Target, the tRNA threonylcarbamoyladenosine biosynthesis protein TsaE: MKIENPEQMHEYGKALAQHHSILLLEGELGAGKTTLIKGFAEGLGIDPNLVQSPTYAYLNTYADKLLHIDMYRLKSFEELIEKGILNQISEFETIVIEWPKWIDQLDLDTYLHIKIHKLSAELREIELLN

Starting minibinder, 91 residues: LEELLKNPNLTKEEKVAIVRNLAREYKAKLKEAMARVGDPEFEAEAHRLQRELLRALYQAMRYIMQGEYRKAAKELEEAVEAVKEQLRKAQ

The two are predicted to dock like this:
């Protein structure tokens, strides 16, 4: 599926919130992950301006409703356990994970796994990996 | 479960795998029972128990990393017993 501009990426994320509770997102820097997540948050009734990519904290929560995790800097599954990130996953119904790792070991029920391809300055392609 | 988790010949990674496999077993049994029974009230409770089982699994994993094997076993066994009770209603 093609996305032609950031507004379409935002609307795509918003529409996903109607049918999906857990998103796993991959894509290079600037591919549009944060724009999609802002849309997803808006679809959940959350102010999209609260959304910012986690950095050293590994996760953010918004309105006690959306858990936003970035696994890029995580080095092992044991680190997920030790930092209490898995415990947070079990406490939230709606979750977005950037750069998902160890997916099989998470034992998640239902999720949508998305890769965003940057084709040009504004053009993106959505690939569903499951 | 407590005696198995206290086995000094097992690594923490192996102990984590043991609790994960146990939780997966009962999650699968609930899924099979939901399909067989087909009752919305049974299904709603089974989904609640699957979420509680996952929460107990993750807490047990954390206790394992801390070397608290009795607490890990207790956490998971309590969730598994609740699942077993629900499964008996499907018989």
């Amino acid at each position: 599926m093609k996305i032609e501009n950031p507004e379409q990426m935002h609307e795509y994320g918003k529409a996903l919130a109607q049918h999906h509770s857990i998103l796993l997102l991959e894509g290079e820097l600037g591919a549009g992950k944060t724009t999609l997540i802002k849309g997803f948050a808006e679809g959940l009734g959350i102010d999209p301006n609260l959304v910012q990519s986690p950095t050293y904290a590994y996760l953010n929560t918004y309105a006690d409703k959306l858990l936003h995790i970035d696994m890029y800097r995580l080095k092992s599954f044991e680190e997920l356990i030790e930092k209490g990130i898995l415990n947070q996953i079990s406490e939230f119904e709606t979750i977005v994970i950037e750069w998902p790792k160890w997916i099989d070991q998470l034992d998640l029920d239902t999720y949508l796994h998305i890769k965003i391809h940057k084709l040009s300055a504004e053009l993106r392609e959505i690939e569903l990996l499951n | 479960l407590e005696e198995l988790l206290k086995n000094p010949n097992l690594t923490k990674e192996e102990k984590v795998a043991i609790v994960r496999n146990l939780a997966r077993e009962y999650k699968a049994k609930l899924k099979e029972a939901m399909a067989r029974v087909g009752d919305p009230e049974f299904e709603a409770e089974a989904h609640r128990l699957q979420r509680e089982l996952l929460r107990a699994l993750y807490q047990a994993m954390r206790y394992i990393m801390q070397g608290e094997y009795r607490k890990a076993a207790k956490e998971l066994e309590e969730a598994v017993e609740a699942v077993k009770e629900q499964l008996r209603k499907a018989q």

The site on TsaE combined a hydrophobic patch (F77, I81, L86, I89), bordered by E78, E82, N87 and S90, with an acidic stretch from D104 to D109. Binder helix 3 lay across the patch using Y58, M61 and M65, while helix 2 faced the acidic stretch with R20, R24 and K27.

All structures and binding effects here were predicted by computer, and none was measured in a lab. Each round edited the incumbent, meaning the best design up to that point.

## Round 1: R24N

The R24N variant was predicted to bind more weakly than the incumbent, so it was dropped. Binder R24 had formed salt bridges with target D104 and D107 and hydrogen-bonded to the D104 backbone. Asparagine, shorter and neutral, managed only a hydrogen bond to D107. A new contact between binder L54 and target S90 apparently did not make up the difference.

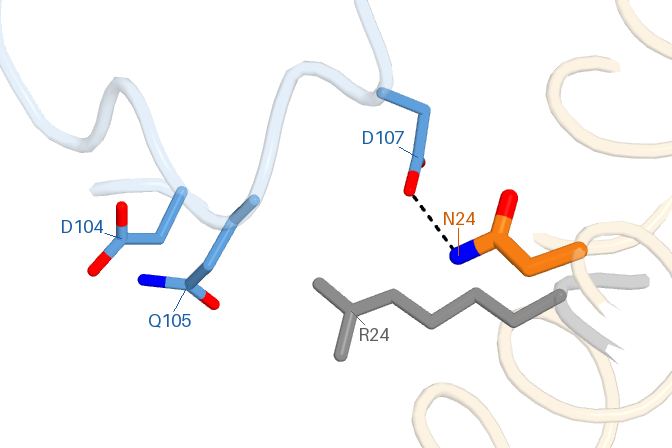
R24N beside target D104, Q105 and D107, with the old side chain gray, the new one orange and target residues blue. Each close-up shows one of several predicted models, with close polar atoms joined by dashes; the text goes by what most predictions agree on, which may be fewer bonds.

## Round 2: M61A

The short version for M61A: likely much worse binding. Binder M61 had rested against target F77 and I81, and with alanine there the complex could not be modelled reliably. Cutting the side chain to a methyl group presumably left that hydrophobic surface uncovered.

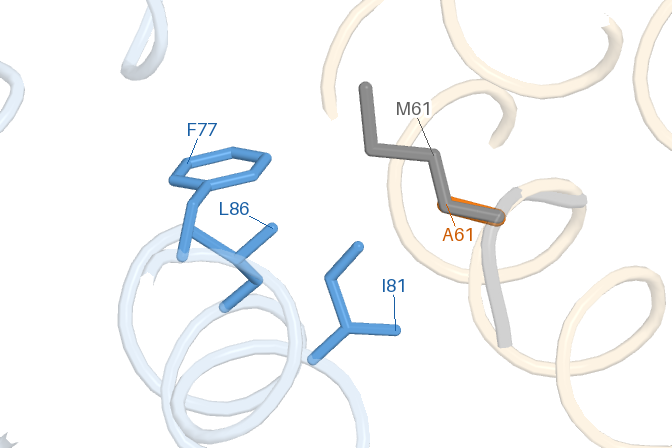
M61A with target F77, I81 and L86.

## Round 3: Y58W+Q59M

Set against the incumbent, Y58W+Q59M was a far weaker predicted binder, with no dependable placement on the target. Binder Y58 had nestled against target L86, I89 and S90 and hydrogen-bonded to the L106 backbone, while Q59 had hydrogen-bonded to N87. Tryptophan is bulkier and lacks the hydroxyl, and methionine lacks the amide, so either edit could have been responsible.

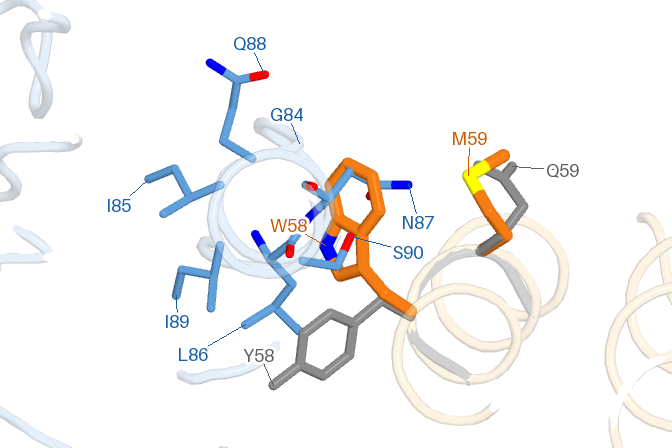
Y58W+Q59M laid onto the earlier design's pose, with target residues G84 through S90.

## Round 4: R55D+M61I

With R55D+M61I, predicted affinity fell sharply, and the binding arrangement became uncertain. Binder R55 had leaned on target S90, and aspartate brought negative charge toward an already acidic surface. Isoleucine at 61 kept the hydrophobicity, but its branched shape may have fitted F77 and I81 poorly. The two effects could not be separated.

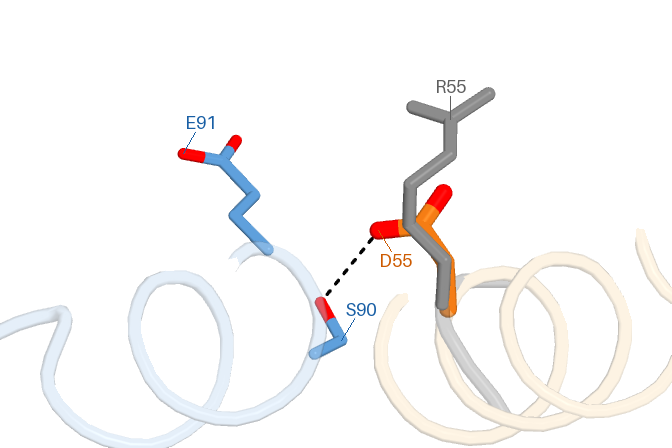
R55D with target S90 and E91.

## Round 5: R55M+L57Q

R55M+L57Q was expected to show weaker binding than the incumbent. Binder M55 kept the contact with target S90, and Q57 hydrogen-bonded to D107, which leucine had only grazed. Binder V16 also reached target I81.

Against those gains, binder R20 lost its salt bridge to D107, K27 its hydrogen bond to the D107 backbone, and Y58 its contact with I89. Those losses may have outweighed the new bond, though neither edit was tested alone.

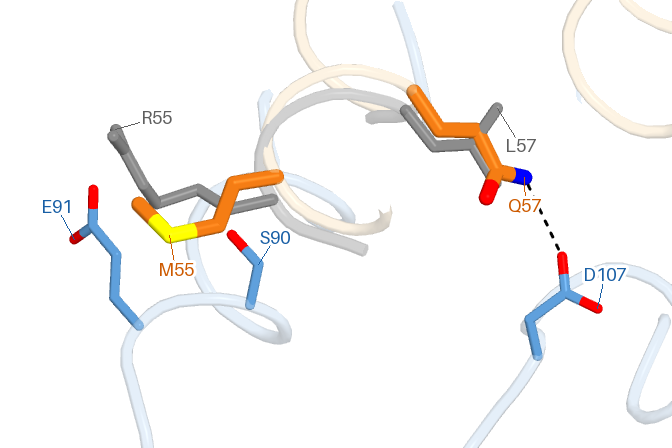
R55M+L57Q with target S90, E91 and D107.

## Round 6: M61L

For M61L, the prediction was worse binding. Leucine at binder position 61 still touched target I81 but no longer reached F77. Hydrophobicity alone therefore seemed insufficient, with methionine's longer, flexible chain better able to span both residues.

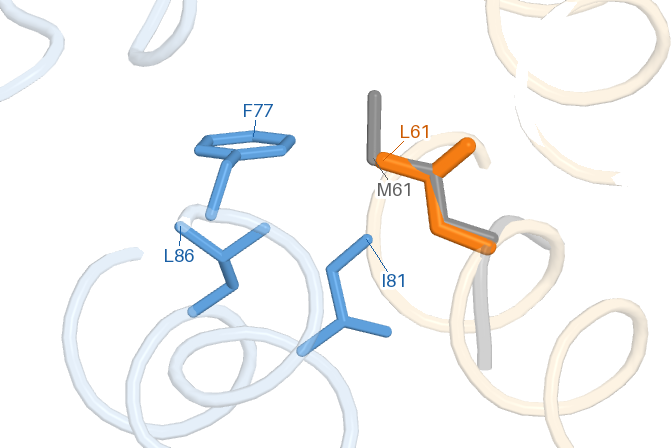
M61L with target F77, I81 and L86.

## Round 7: R62W

R62W came out as a stronger predicted binder and became the incumbent. Binder R62 had only brushed target I81, E82, G84 and N87. Tryptophan settled against I81, and binder V16 gained contact with I81 too. A broad aromatic ring probably covered this edge of the hydrophobic patch better than a mobile, charged chain.

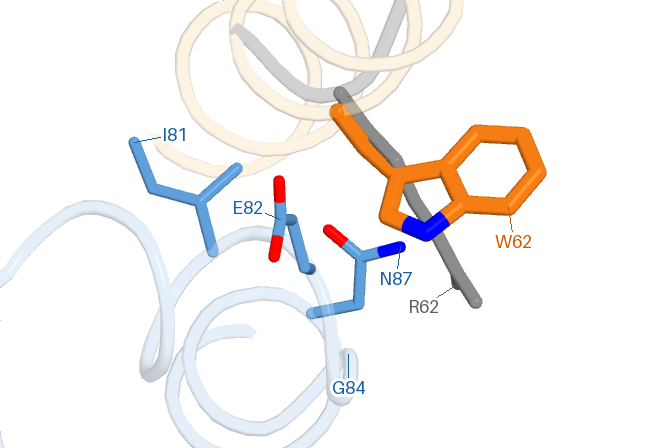
R62W with target I81, E82, G84 and N87.

## Round 8: Q86F

Q86F left predicted affinity about where it was, and was not kept. Binder position 86 sat on helix 4, away from the interface, where neither glutamine nor phenylalanine made lasting contact with the target.

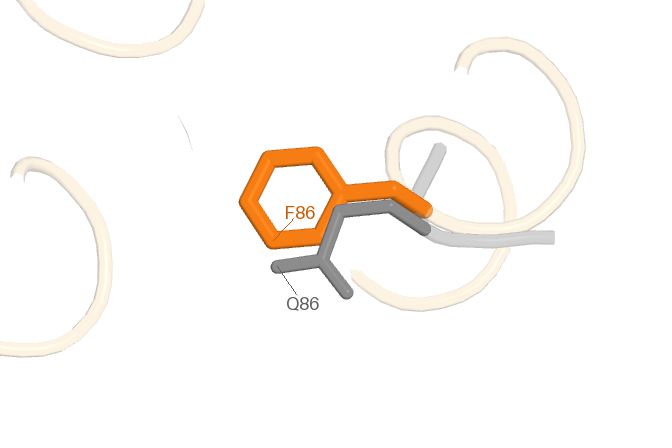
Q86F, with no target residue near enough to be drawn.

## Round 9: R51K+M61A

The R51K+M61A variant was predicted to bind far more weakly than the incumbent. Binder K51 formed a salt bridge with target E93, where arginine had made no stable contact. A61 touched I81 but lost F77. Given round 2, the alanine was the likelier cause, and neither the new salt bridge nor W62 rescued the design.

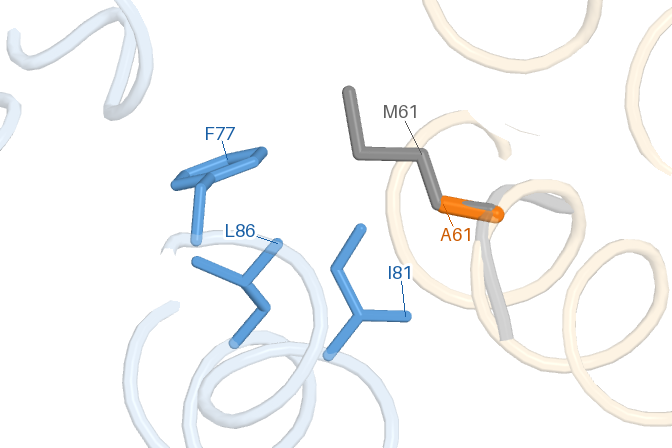
M61A with target F77, I81 and L86.

## Round 10: L54F

The short version for L54F: likely worse binding. Binder L54 had only skimmed target L106 and D107, whereas phenylalanine pressed against D107. Meanwhile, binder R20 lost its salt bridge to D107, K27 lost its bridge to D109, and Y58 lost contact with I89. The larger ring may have crowded the acidic loop and displaced more useful interactions.

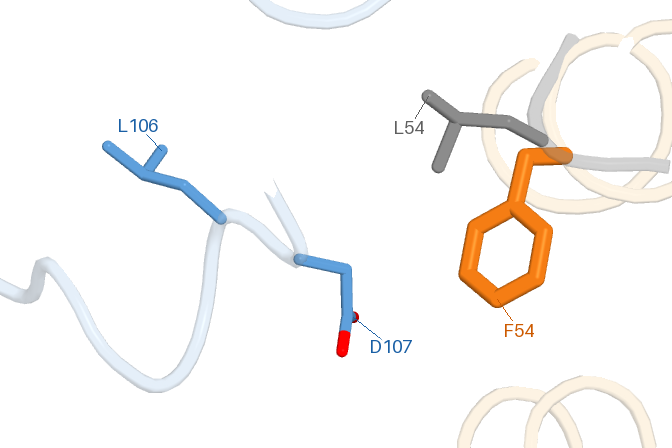
L54F with target L106 and D107.

## Round 11: E13S+I64V

Compared with the incumbent, E13S+I64V was a stronger predicted binder, and both edits were carried forward. Binder E13 had held a negative charge close to target E78, and serine replaced that repulsion with a hydrogen bond. The gain came despite binder R20 losing its salt bridge to D107. Position 64 had no lasting target contact before or after, which made E13S the more plausible contributor, although it was not isolated.

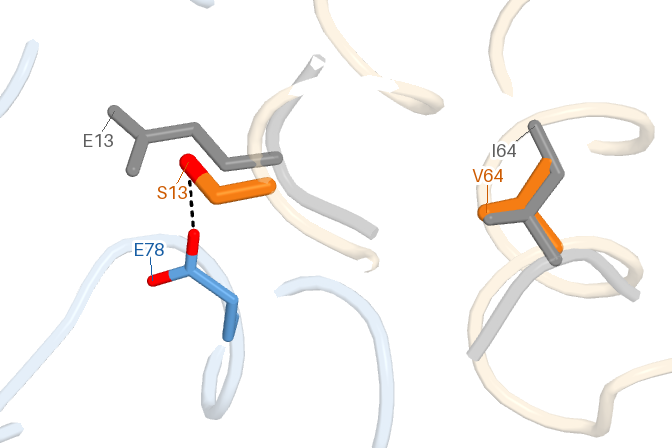
E13S+I64V with target E78.

## Round 12: S13K

With S13K, predicted affinity was maintained, so serine stayed. Binder K13 lay against target E78 in place of the hydrogen bond, but formed no salt bridge. That serine and lysine did about equally well suggested that avoiding a negative charge here mattered more than any particular bond.

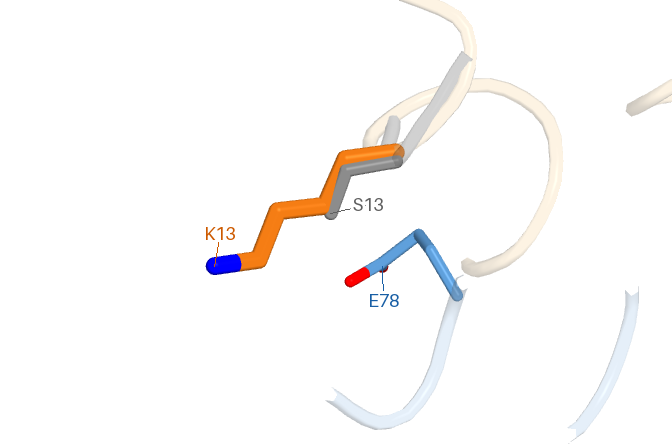
S13K with target E78.

## Round 13: L54F+Y58V

L54F+Y58V was expected to bind much more weakly than the incumbent. Binder L54 by now rested on target D107, and F54 added S90. V58 touched L86, N87 and S90 but lost I89 and the hydrogen bond to the L106 backbone. Binder R20 and K27 also lost contacts with D107, and R55 came off S90.

Since L54F alone had been a smaller setback on an earlier incumbent, removing the tyrosine probably added to the damage.

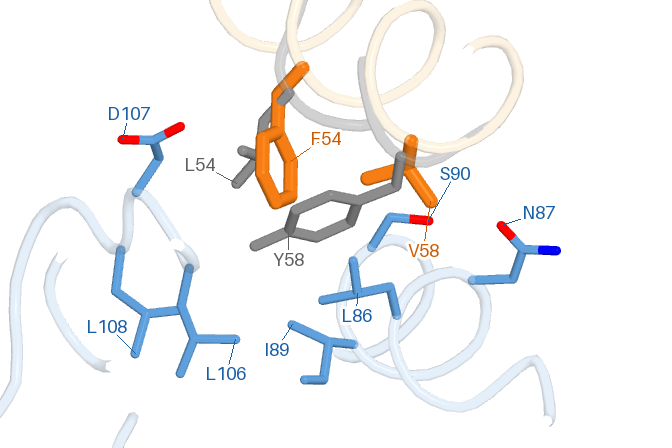
L54F+Y58V with target L86, N87, I89, S90 and L106 through L108.

## Round 14: R24N

For R24N on the updated incumbent, the prediction was again worse binding. Binder N24 kept only a hydrogen bond to target D107, giving up arginine's salt bridges and backbone bond. Binder R20 traded its packing against D107 for a salt bridge and hydrogen-bonded to the D104 and Q105 backbones, but this apparently did not compensate fully.

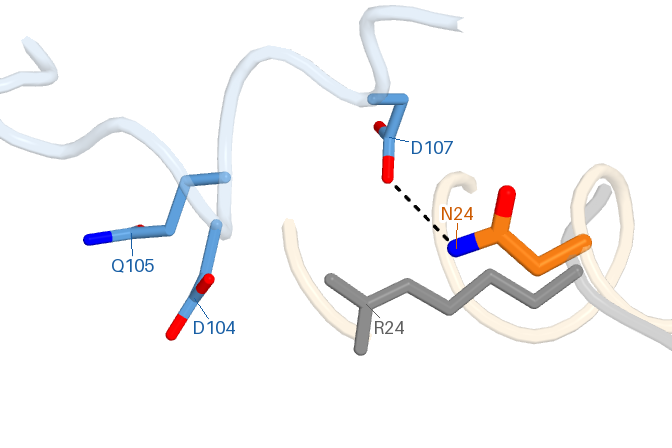
R24N with target D104, Q105 and D107.

## Round 15: R24I

R24I was predicted to bind about as well as the incumbent, and was not adopted. Binder I24 scarcely reached target D107. Binder R20 picked up a salt bridge to D107 and a hydrogen bond to the D104 backbone, and W62 gained contact with E82.

Arginine at 24 thus appeared replaceable. R20 had also stepped in with asparagine, however, so the contacts did not fully explain why isoleucine fared better.

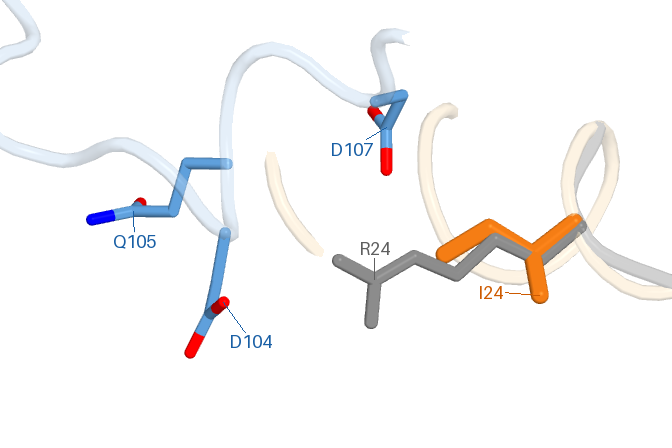
R24I with target D104, Q105 and D107.

## Round 16: L54H+L57K

Under L54H+L57K, predicted affinity worsened greatly. Binder K57 gained a salt bridge to target D107, but H54 only brushed D107 and S90, giving up leucine's closer packing. Binder R20 and K27 lost contacts with D107, and R55 lost S90. Either edit may have unsettled the fit around the loop, and the added charge pair was evidently not enough to offset that.

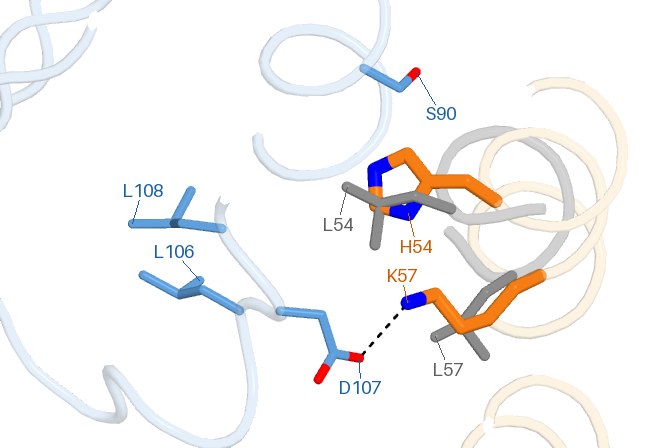
L54H+L57K with target S90, L106, D107 and L108.

## Round 17: R24F+Y58M

R24F+Y58M was predicted to show far weaker binding than the incumbent, and yielded no trustworthy model of the complex. Phenylalanine removed the charge that binder R24 had offered target D104 and D107. Methionine removed the ring and hydroxyl with which Y58 had linked the hydrophobic patch to the L106 backbone. Because position 24 had tolerated isoleucine, Y58M was the stronger suspect, though a bulky F24 could also have hurt.

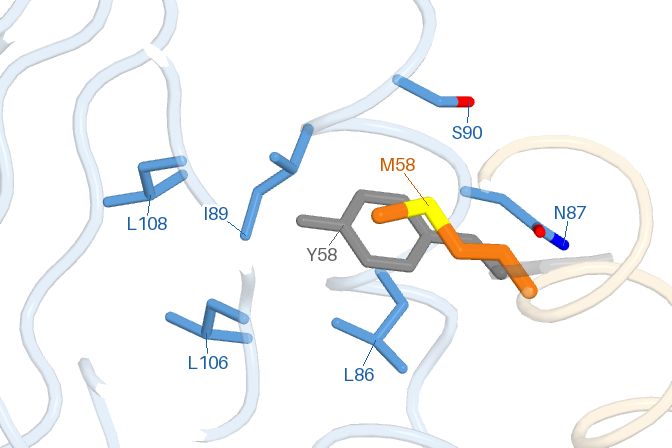
Y58M with target L86, N87, I89, S90, L106 and L108.

## Round 18: R20E+W62F

The short version for R20E+W62F: likely much worse binding, with no reliable docked arrangement. Binder R20 had lain along target Q105 and D107, where glutamate would be expected to meet repulsion. Phenylalanine at 62 also offered target I81 less surface than tryptophan. How much each edit cost remained unknown.

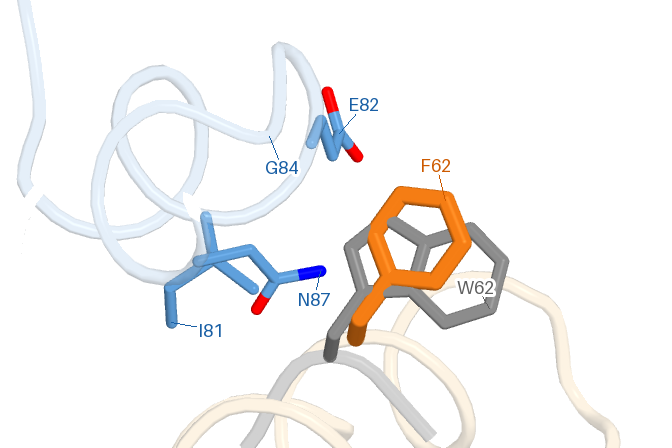
W62F with target I81, E82, G84 and N87.

## Round 19: Q50L+L57Q

Set against the incumbent, Q50L+L57Q was a stronger predicted binder, and both edits were kept. Binder Q50 had just grazed target D109, and leucine made no lasting contact. Q57 turned a marginal contact with D107 into a hydrogen bond. Binder R20 gained a hydrogen bond to Q105, and K31 a salt bridge to D109.

Q57 had made the same bond in round 5, where predicted binding fell, but this time the surrounding contacts survived. Its value may have depended on the partner edit or the newer background, so the credit belonged to the pair.

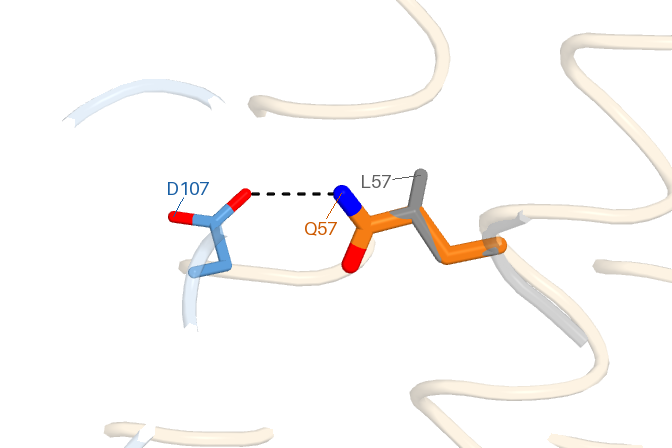
L57Q with target D107.

## What the target wanted

The best design overall came from round 19 and carried E13S+Q50L+L57Q+R62W+I64V. Its interface was modelled with confidence, and it was predicted to bind far better than the starting design.

Final sequence: LEELLKNPNLTKSEKVAIVRNLAREYKAKLKEAMARVGDPEFEAEAHRLLRELLRAQYQAMWYVMQGEYRKAAKELEEAVEAVKEQLRKAQ

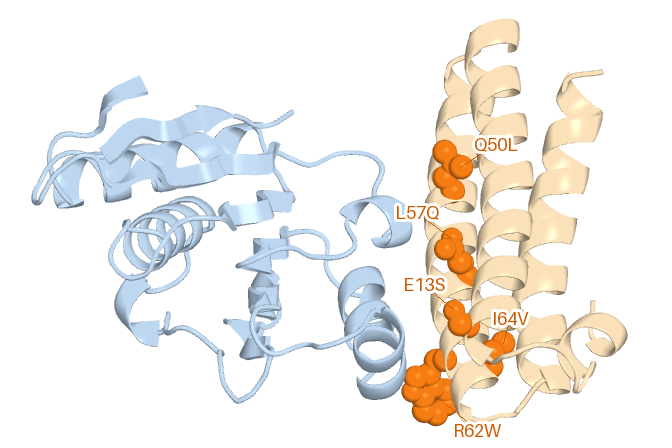
The whole final complex, with the target pale blue, the binder pale orange and side chains that differ from the start as orange spheres.

On the hydrophobic patch, the predictions favored methionine at binder position 61 to span target F77 and I81, and tryptophan at 62 against I81 and E82, with V16 and M65 alongside. They also favored tyrosine at 58, which covered L86, I89 and S90 while bonding to the L106 backbone. Every variant that replaced Y58 fared far worse, although each carried a second edit.

Around the patch, they favored polar and basic partners: binder R20, R24, K27 and K31 along target D104 to D109, Q57 at D107 (as paired with L50), and Q59 at N87. Position 24 accepted isoleucine but not asparagine, and position 13, facing target E78, did equally well with serine or lysine.

The predictions argued against shorter side chains at 61, against replacing L54 with a ring, and, less directly, against acidic residues at 13, 20 or 55. A new salt bridge or hydrogen bond did not make a design better when established contacts were lost along the way.